# Designing a nanobody against addiction module antitoxin

Target, addiction module antitoxin: MTYELEFDPRALKEGRKLGDTVKAQFKKKLASVLVNPRNESARLHDLHDLPDCYKIKLKSSGYRLVYQVRDAVVIVFVISIGKREKSAAYQAASKRL

Starting nanobody, numbered sequentially along the chain: AVQLQASGGGFVQPGGSLRLSCAASGFTFNSYVMGWFRQAPGKEREFVSSIDGVFDLTNYADSVKGRFTISRDNSKNTVYLQMNSLRAEDTATYYCAKLRFGSSVRGYAYWGQGTQVTVSS

In silico complex, binder last:
């Protein structure tokens, strides 16, 4: 079963600002995530009120994408996309949910 | 007002191809997941394909995977469905839909007028 991708409106805006190379890198990783979204090594444990949150890291660019798995509706929900300060994307995610 | 105008349907022989188009207006097109659904006579409306507005990442129903291709052109506010290797069971009214970003609930969709696709043997 393949999950459907949805976005927080603020994450959508962040995603539209990405350069083409970074978008292509996230697209490749998200294609894999939508088939199997629960990779425990990518799990975010620091988000107290945000269960089932995970990250995708792009090592070369420093970008992070934070998503939540919503099994009941079969959705991977993108919460935030950020660069530079690694915690900025994670802090934005916790404030948005 | 939100308007979704689907077009490109018609009569085609099995094995043939059609390309559906959906012109959108009245909303910020690239902020939404766009999709195609279809409804055959006597059946419930079913999901066919979707494409997101950021990464153009696509999903397909298993019944059309490998034969149909969804795409979008944000500069023209248009979503497309290229349908190849058509079969009799693809006969249906095809609807373009604007899916909304959901949280924990099923997404809310707006439907355009459908376009009829008939694959006759």

All structures and binding effects here are predictions, so experiments might show something different.

## Step 1: F to M at position 55

Problem: The starting nanobody is the template, the best design so far. What does F to M in its CDR2 do?

Solution: M55 makes a far poorer predicted binder. F55 lies against target F7, L18, K23, F26, K27, L30 and L65, whereas the variant cannot be placed reliably. This largely hydrophobic pocket probably needs the bulk of a ring.

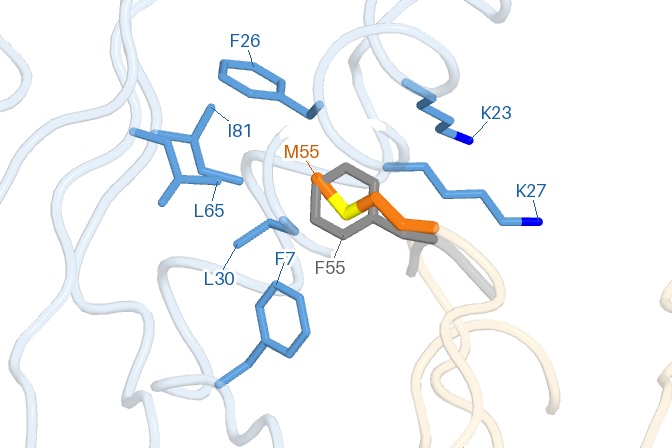
F (gray) to M (orange) at binder position 55, with target residues including F7, F26 and L30 in blue. Throughout, dashed lines are the polar contacts of just the one model drawn; the discussion ignores those that don't recur across predictions.

## Step 2: D to G at position 52

Problem: What follows from removing this acidic CDR2 side chain?

Solution: With G52, the nanobody is less likely to bind, by the model. D52 rests against target F7, and without it the binding arrangement is uncertain. Glycine may leave the loop too flexible.

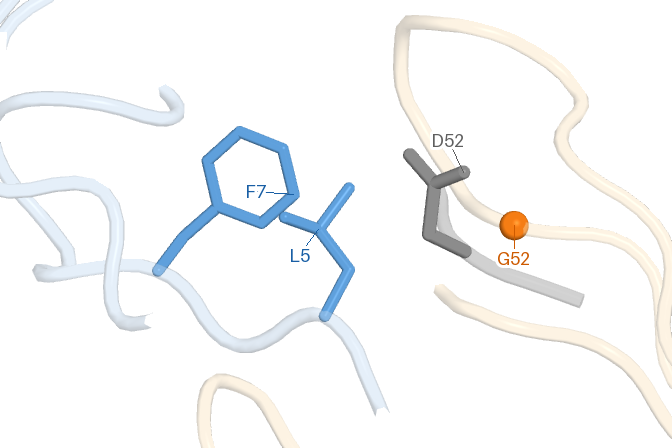
D to G at position 52, with target L5 and F7.

## Step 3: V to Q at position 54

Problem: How does a longer, polar side chain fare here in CDR2?

Solution: The Q54 variant is a poorer predicted binder. It keeps valine's contacts with target F7, L12 and G15, reaches R16 and hydrogen-bonds to the G15 backbone. These additions may not repay the cost of burying an amide against nonpolar residues.

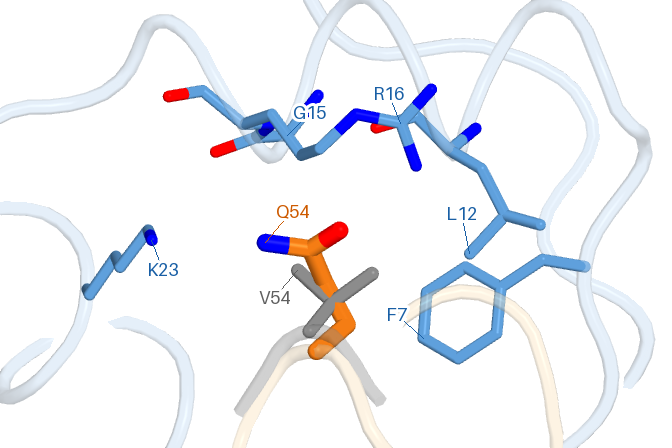
V to Q at position 54, with target F7, L12, G15 and R16.

## Step 4: L to G at position 57

Problem: What happens when this CDR2 leucine becomes glycine?

Solution: By the model, G57 makes binding less likely. L57 covers K27, L30 and A31 on a target helix, while the variant finds no dependable placement, plausibly because that hydrophobic cover is gone.

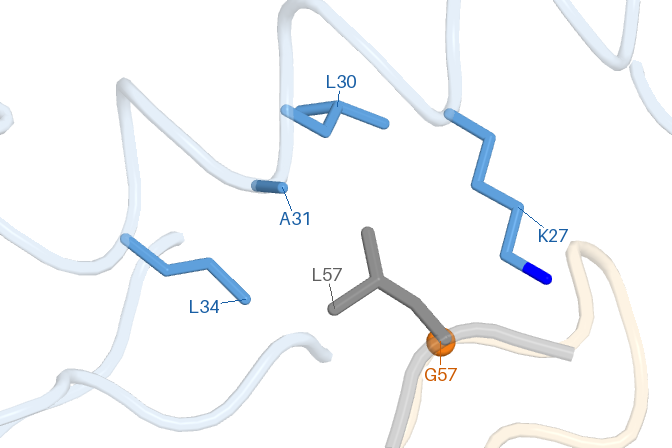
L to G at position 57, laid onto the earlier pose, with target K27, L30 and A31.

## Step 5: S to I at position 104

Problem: What does a hydrophobic side chain do here in CDR3?

Solution: The I104 variant is about as good a predicted binder, and the template stays. S104 only grazes target V73, and isoleucine finds no lasting partner. Binder D56 gains a backbone hydrogen bond to target K27, without evident benefit.

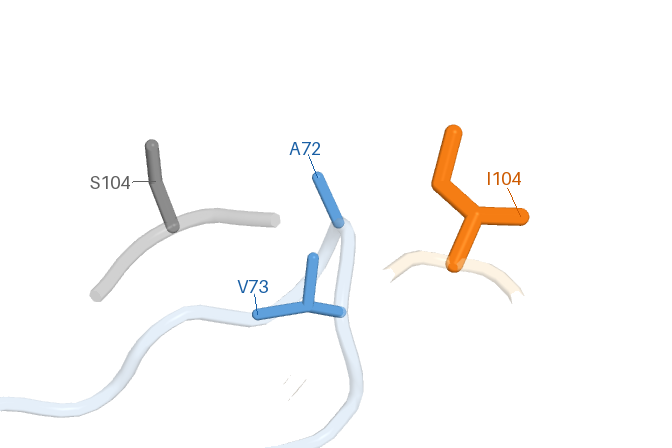
S to I at position 104, the old binder laid onto the new pose, with target A72 and V73.

## Step 6: D to A at position 52 and S to G at position 103

Problem: What comes of shortening side chains in CDR2 and CDR3 together?

Solution: A52 with G103 gives a far poorer predicted binder. In the template, D52 meets target F7 and S103 brushes target V73, but the variant has no reliable fit. Neither change can be blamed separately.

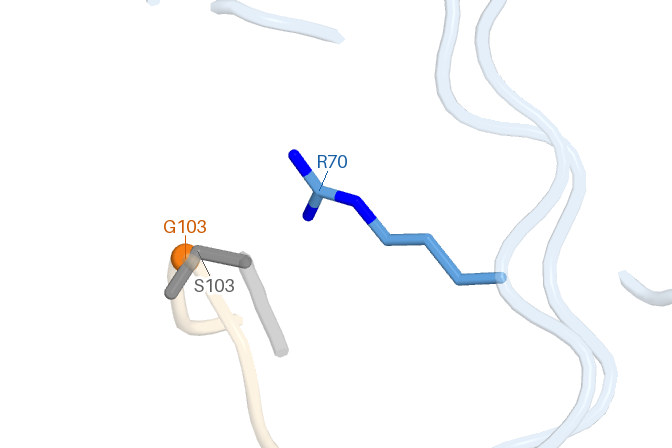
S to G at position 103, laid onto the earlier pose, with target R70.

## Step 7: G to S at position 53

Problem: How does CDR2 respond to a small added side chain?

Solution: S53 yields a better predicted binder, which becomes the template. Glycine has no steady contact, whereas serine lightly touches target L12, and the backbone of binder D56 gains a hydrogen bond to target K27. Serine may help by restricting the loop's motion.

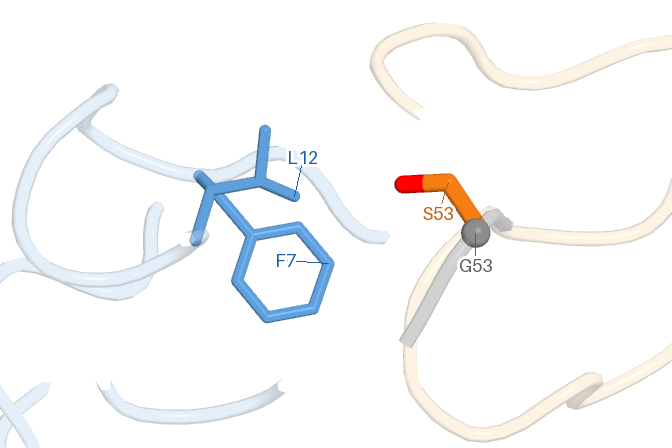
G to S at position 53, with target F7 and L12.

## Step 8: S to V at position 50

Problem: What if valine replaces this CDR2 serine?

Solution: With V50, binding is about as likely by the model, so the template keeps S50. Its hydrogen bond to target E4 disappears in the variant, as do links from binder N30, D52 and L57 to target R16, L5 and L34, respectively. The contacts do not explain why this costs so little.

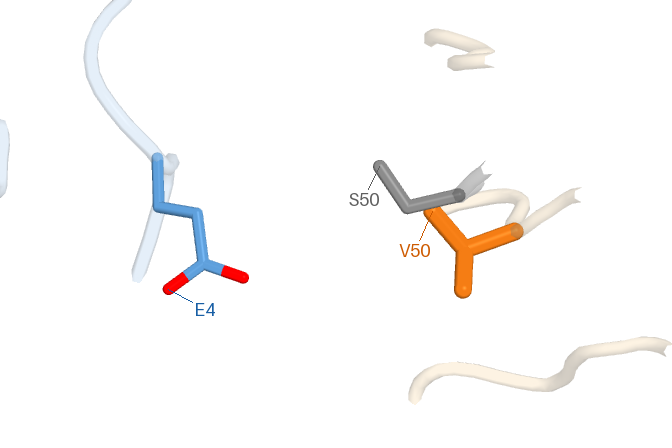
S to V at position 50, with target E4.

## Step 9: V to G at position 54

Problem: What is the effect of removing this side chain?

Solution: G54 makes a poorer predicted binder. Valine sits against target F7, L12 and G15, while glycine only skims F7 and L12. The lost packing seems to outweigh a backbone hydrogen bond gained between binder G102 and target E6.

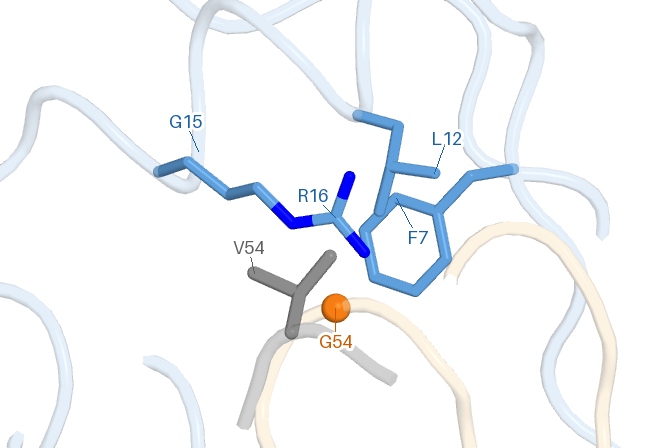
V to G at position 54, with target F7, L12 and G15.

## Step 10: D to S at position 52 and V to G at position 54

Problem: How do these CDR2 changes behave together?

Solution: With S52 and G54, the nanobody is more likely to bind, by the model, and both enter the template. Position 52 keeps target L5 but loses F7, and position 54 trades close packing for faint contact with target L5, F7 and L12. Meanwhile binder S53, F55 and L57 settle against target L12, I81 and L5, respectively.

Only S52 separates this variant from the previous one, so it earns the credit in this setting. A small, uncharged residue may let the loop seat more closely.

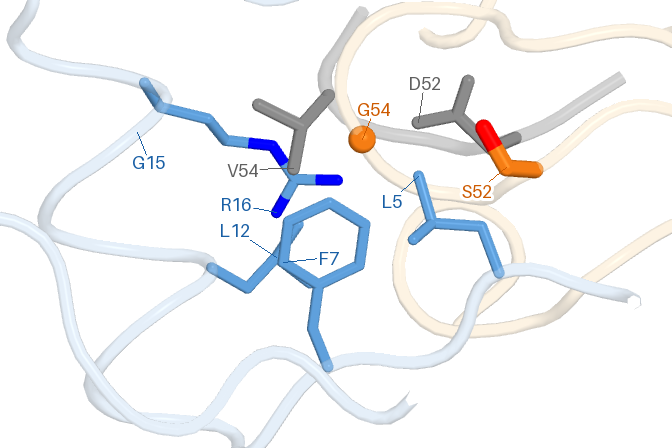
D to S at position 52 and V to G at position 54, with target L5, F7 and L12.

## Step 11: F to V at position 55

Problem: What does a smaller, branched side chain do in the pocket?

Solution: The V55 variant is a far poorer predicted binder. It retains target F7 and K27, adding a backbone hydrogen bond to K27, but loses L18, K23, F26, L30 and I81. Binder N30 and S53 also lose backbone hydrogen bonds to target R16. Valine appears too short to fill the pocket.

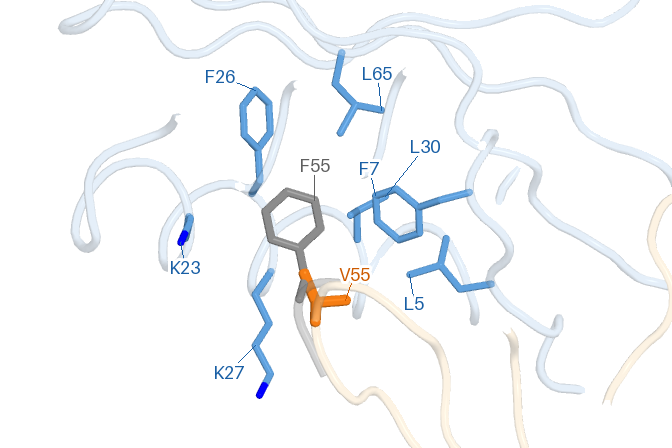
F to V at position 55, with target F7, F26, K27 and L30.

## Step 12: V to K at position 105

Problem: How does a positive charge fare here in CDR3?

Solution: K105 leaves the modelled likelihood of binding about the same and is not kept. Valine has no stable target contact and lysine merely brushes target V73, suggesting a peripheral position.

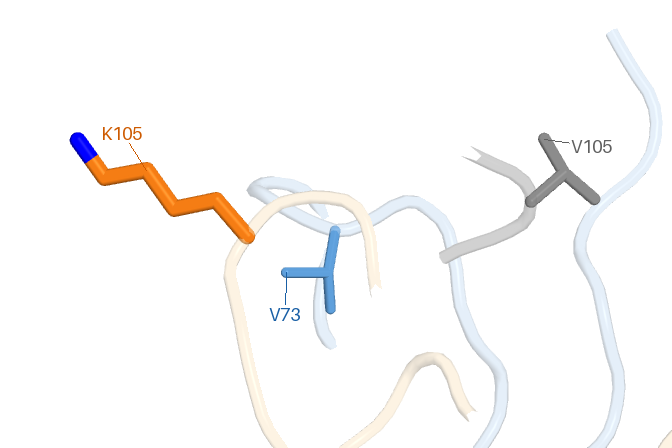
V to K at position 105, the old binder laid onto the new pose, with target V73.

## Step 13: N to S at position 30

Problem: What follows from shortening this CDR1 side chain?

Solution: S30 gives a comparable predicted binder, and the template retains N30. Packing against target R16 is lost, but the backbone hydrogen bond to it survives, so the side chain seems to add little.

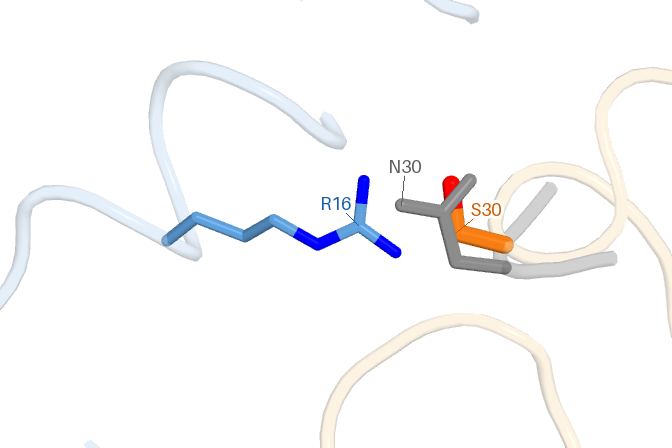
N to S at position 30, with target R16.

## Step 14: S to I at position 52

Problem: What happens with a larger, nonpolar residue here?

Solution: By the model, I52 makes binding far less likely. S52 nestles against target L5, while the variant cannot be positioned with confidence. The branched side chain may crowd the loop.

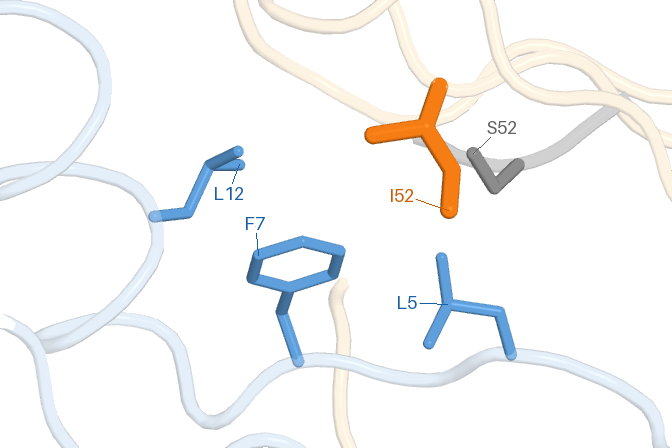
S to I at position 52, with target L5, F7 and L12.

## Step 15: N to F at position 59

Problem: What if a ring replaces this CDR2 amide?

Solution: The F59 variant is a poorer predicted binder. N59 touches target T2 and hydrogen-bonds to target E4 and the Y3 backbone. The ring contacts target T2 and L34 but cannot form those bonds. Binder S50 also loses target E4, and binder L57 loses target L34. This spot seems to favor a polar partner.

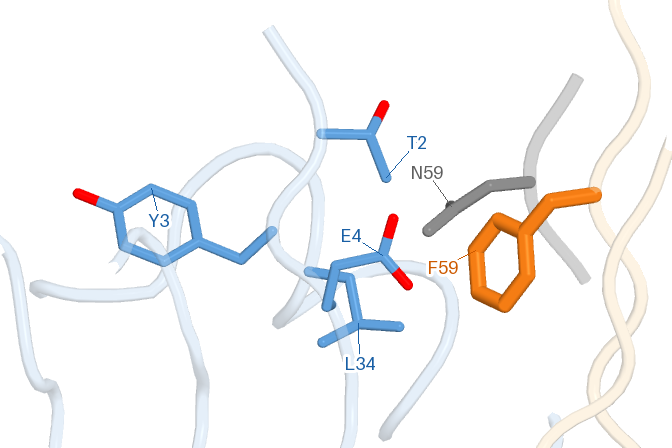
N to F at position 59, with target T2, Y3, E4 and L34.

## Step 16: G to S at position 102

Problem: How does serine compare with glycine here in CDR3?

Solution: S102 makes a better predicted binder and joins the template. Glycine's backbone hydrogen bond to target E6 gives way to light contacts with target E6, R70, V73 and I75. Binder F101 now makes a backbone hydrogen bond to target E6 and lies against target E4 and I75, so serine may work by positioning its neighbor.

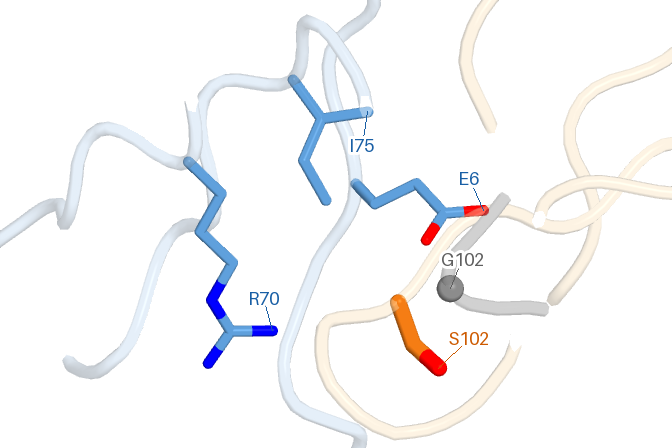
G to S at position 102, with target E6, R70 and I75.

## Step 17: G to I at position 54

Problem: What does a branched side chain do here in the current template?

Solution: With I54, the nanobody is less likely to bind, by the model. Glycine's faint contacts give way to packing against target F7, L12 and G15, and binder S31 gains a hydrogen bond to target R16. However, binder N30 loses target R16 and binder S53 loses target L12. The added bulk may displace these residues.

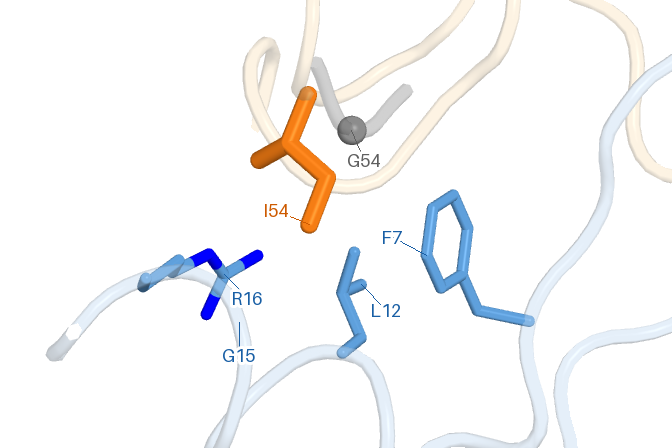
G to I at position 54, with target F7, L12, G15 and R16.

## Step 18: F to H at position 101

Problem: How does a smaller, more polar ring fare in CDR3?

Solution: H101 gives a far poorer predicted binder. F101 lies against target E4, E6 and I75, with a backbone hydrogen bond to E6, whereas histidine contacts target F77 instead. A new salt bridge from binder R106 to target E4 apparently cannot replace that anchorage.

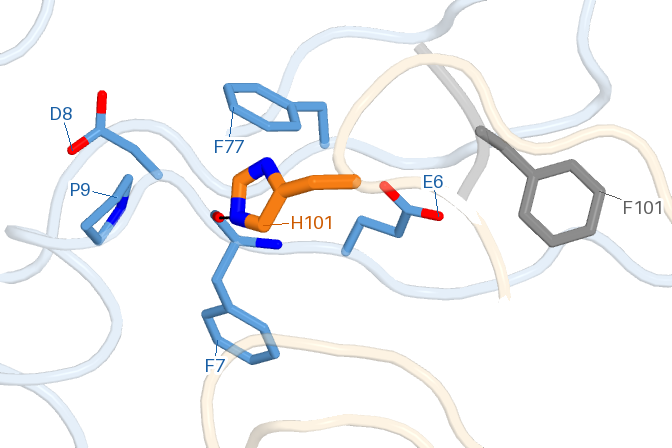
F to H at position 101, the old binder laid onto the new pose, with target E6, F7 and F77.

## Step 19: S to D at position 52

Problem: What happens when the original aspartate returns?

Solution: D52 makes the nanobody far less likely to bind, by the model. Both residues touch target L5, but binder F55 now loses target I81. A charge beside this hydrophobic surface may be costly to bury.

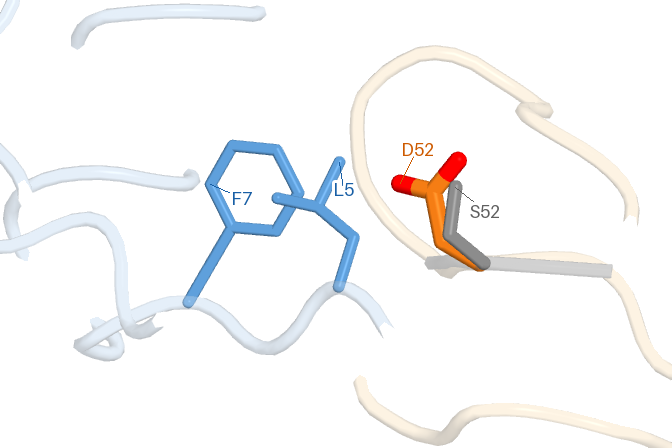
S to D at position 52, with target L5 and F7.

## The final design

The best design is the template from step 16, a far better predicted binder than the start, with a confidently modelled interface. It carries D to S at position 52, G to S at position 53, V to G at position 54 and G to S at position 102.

Final sequence: AVQLQASGGGFVQPGGSLRLSCAASGFTFNSYVMGWFRQAPGKEREFVSSISSGFDLTNYADSVKGRFTISRDNSKNTVYLQMNSLRAEDTATYYCAKLRFSSSVRGYAYWGQGTQVTVSS

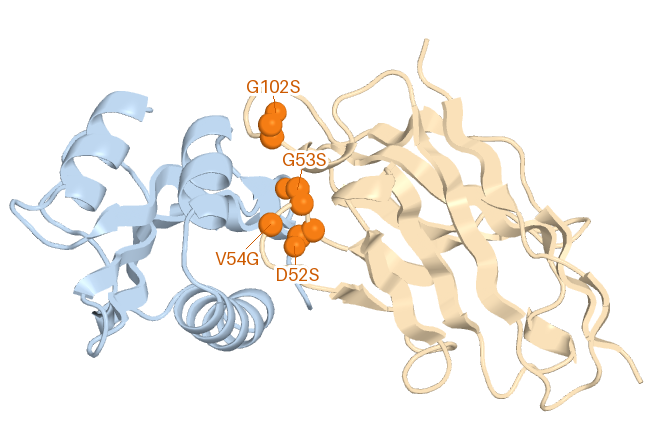
The final complex, with the target pale blue, the binder pale orange and side chains that differ from the start as orange spheres.

## What this target wants from a binder

The predictions favor large hydrophobic anchors. Binder F55 fills the pocket around target F7, F26 and L30, binder L57 covers the target helix from K27 to L34, and binder F101 lies across the target strands at E4, E6 and I75. They also favor a hydrogen-bonding side chain, binder N59, facing target Y3 and E4.

Around these anchors, the predictions favor small, uncharged binder residues: serine at 52, 53 and 102, and glycine at 54 when paired with S52. The changes tried at 30, 50, 104 and 105 make little difference. By the model, a design should avoid shrinking the anchors, placing a hydrophobic ring at 59, putting bulk or negative charge at 52, or using glutamine or isoleucine at 54.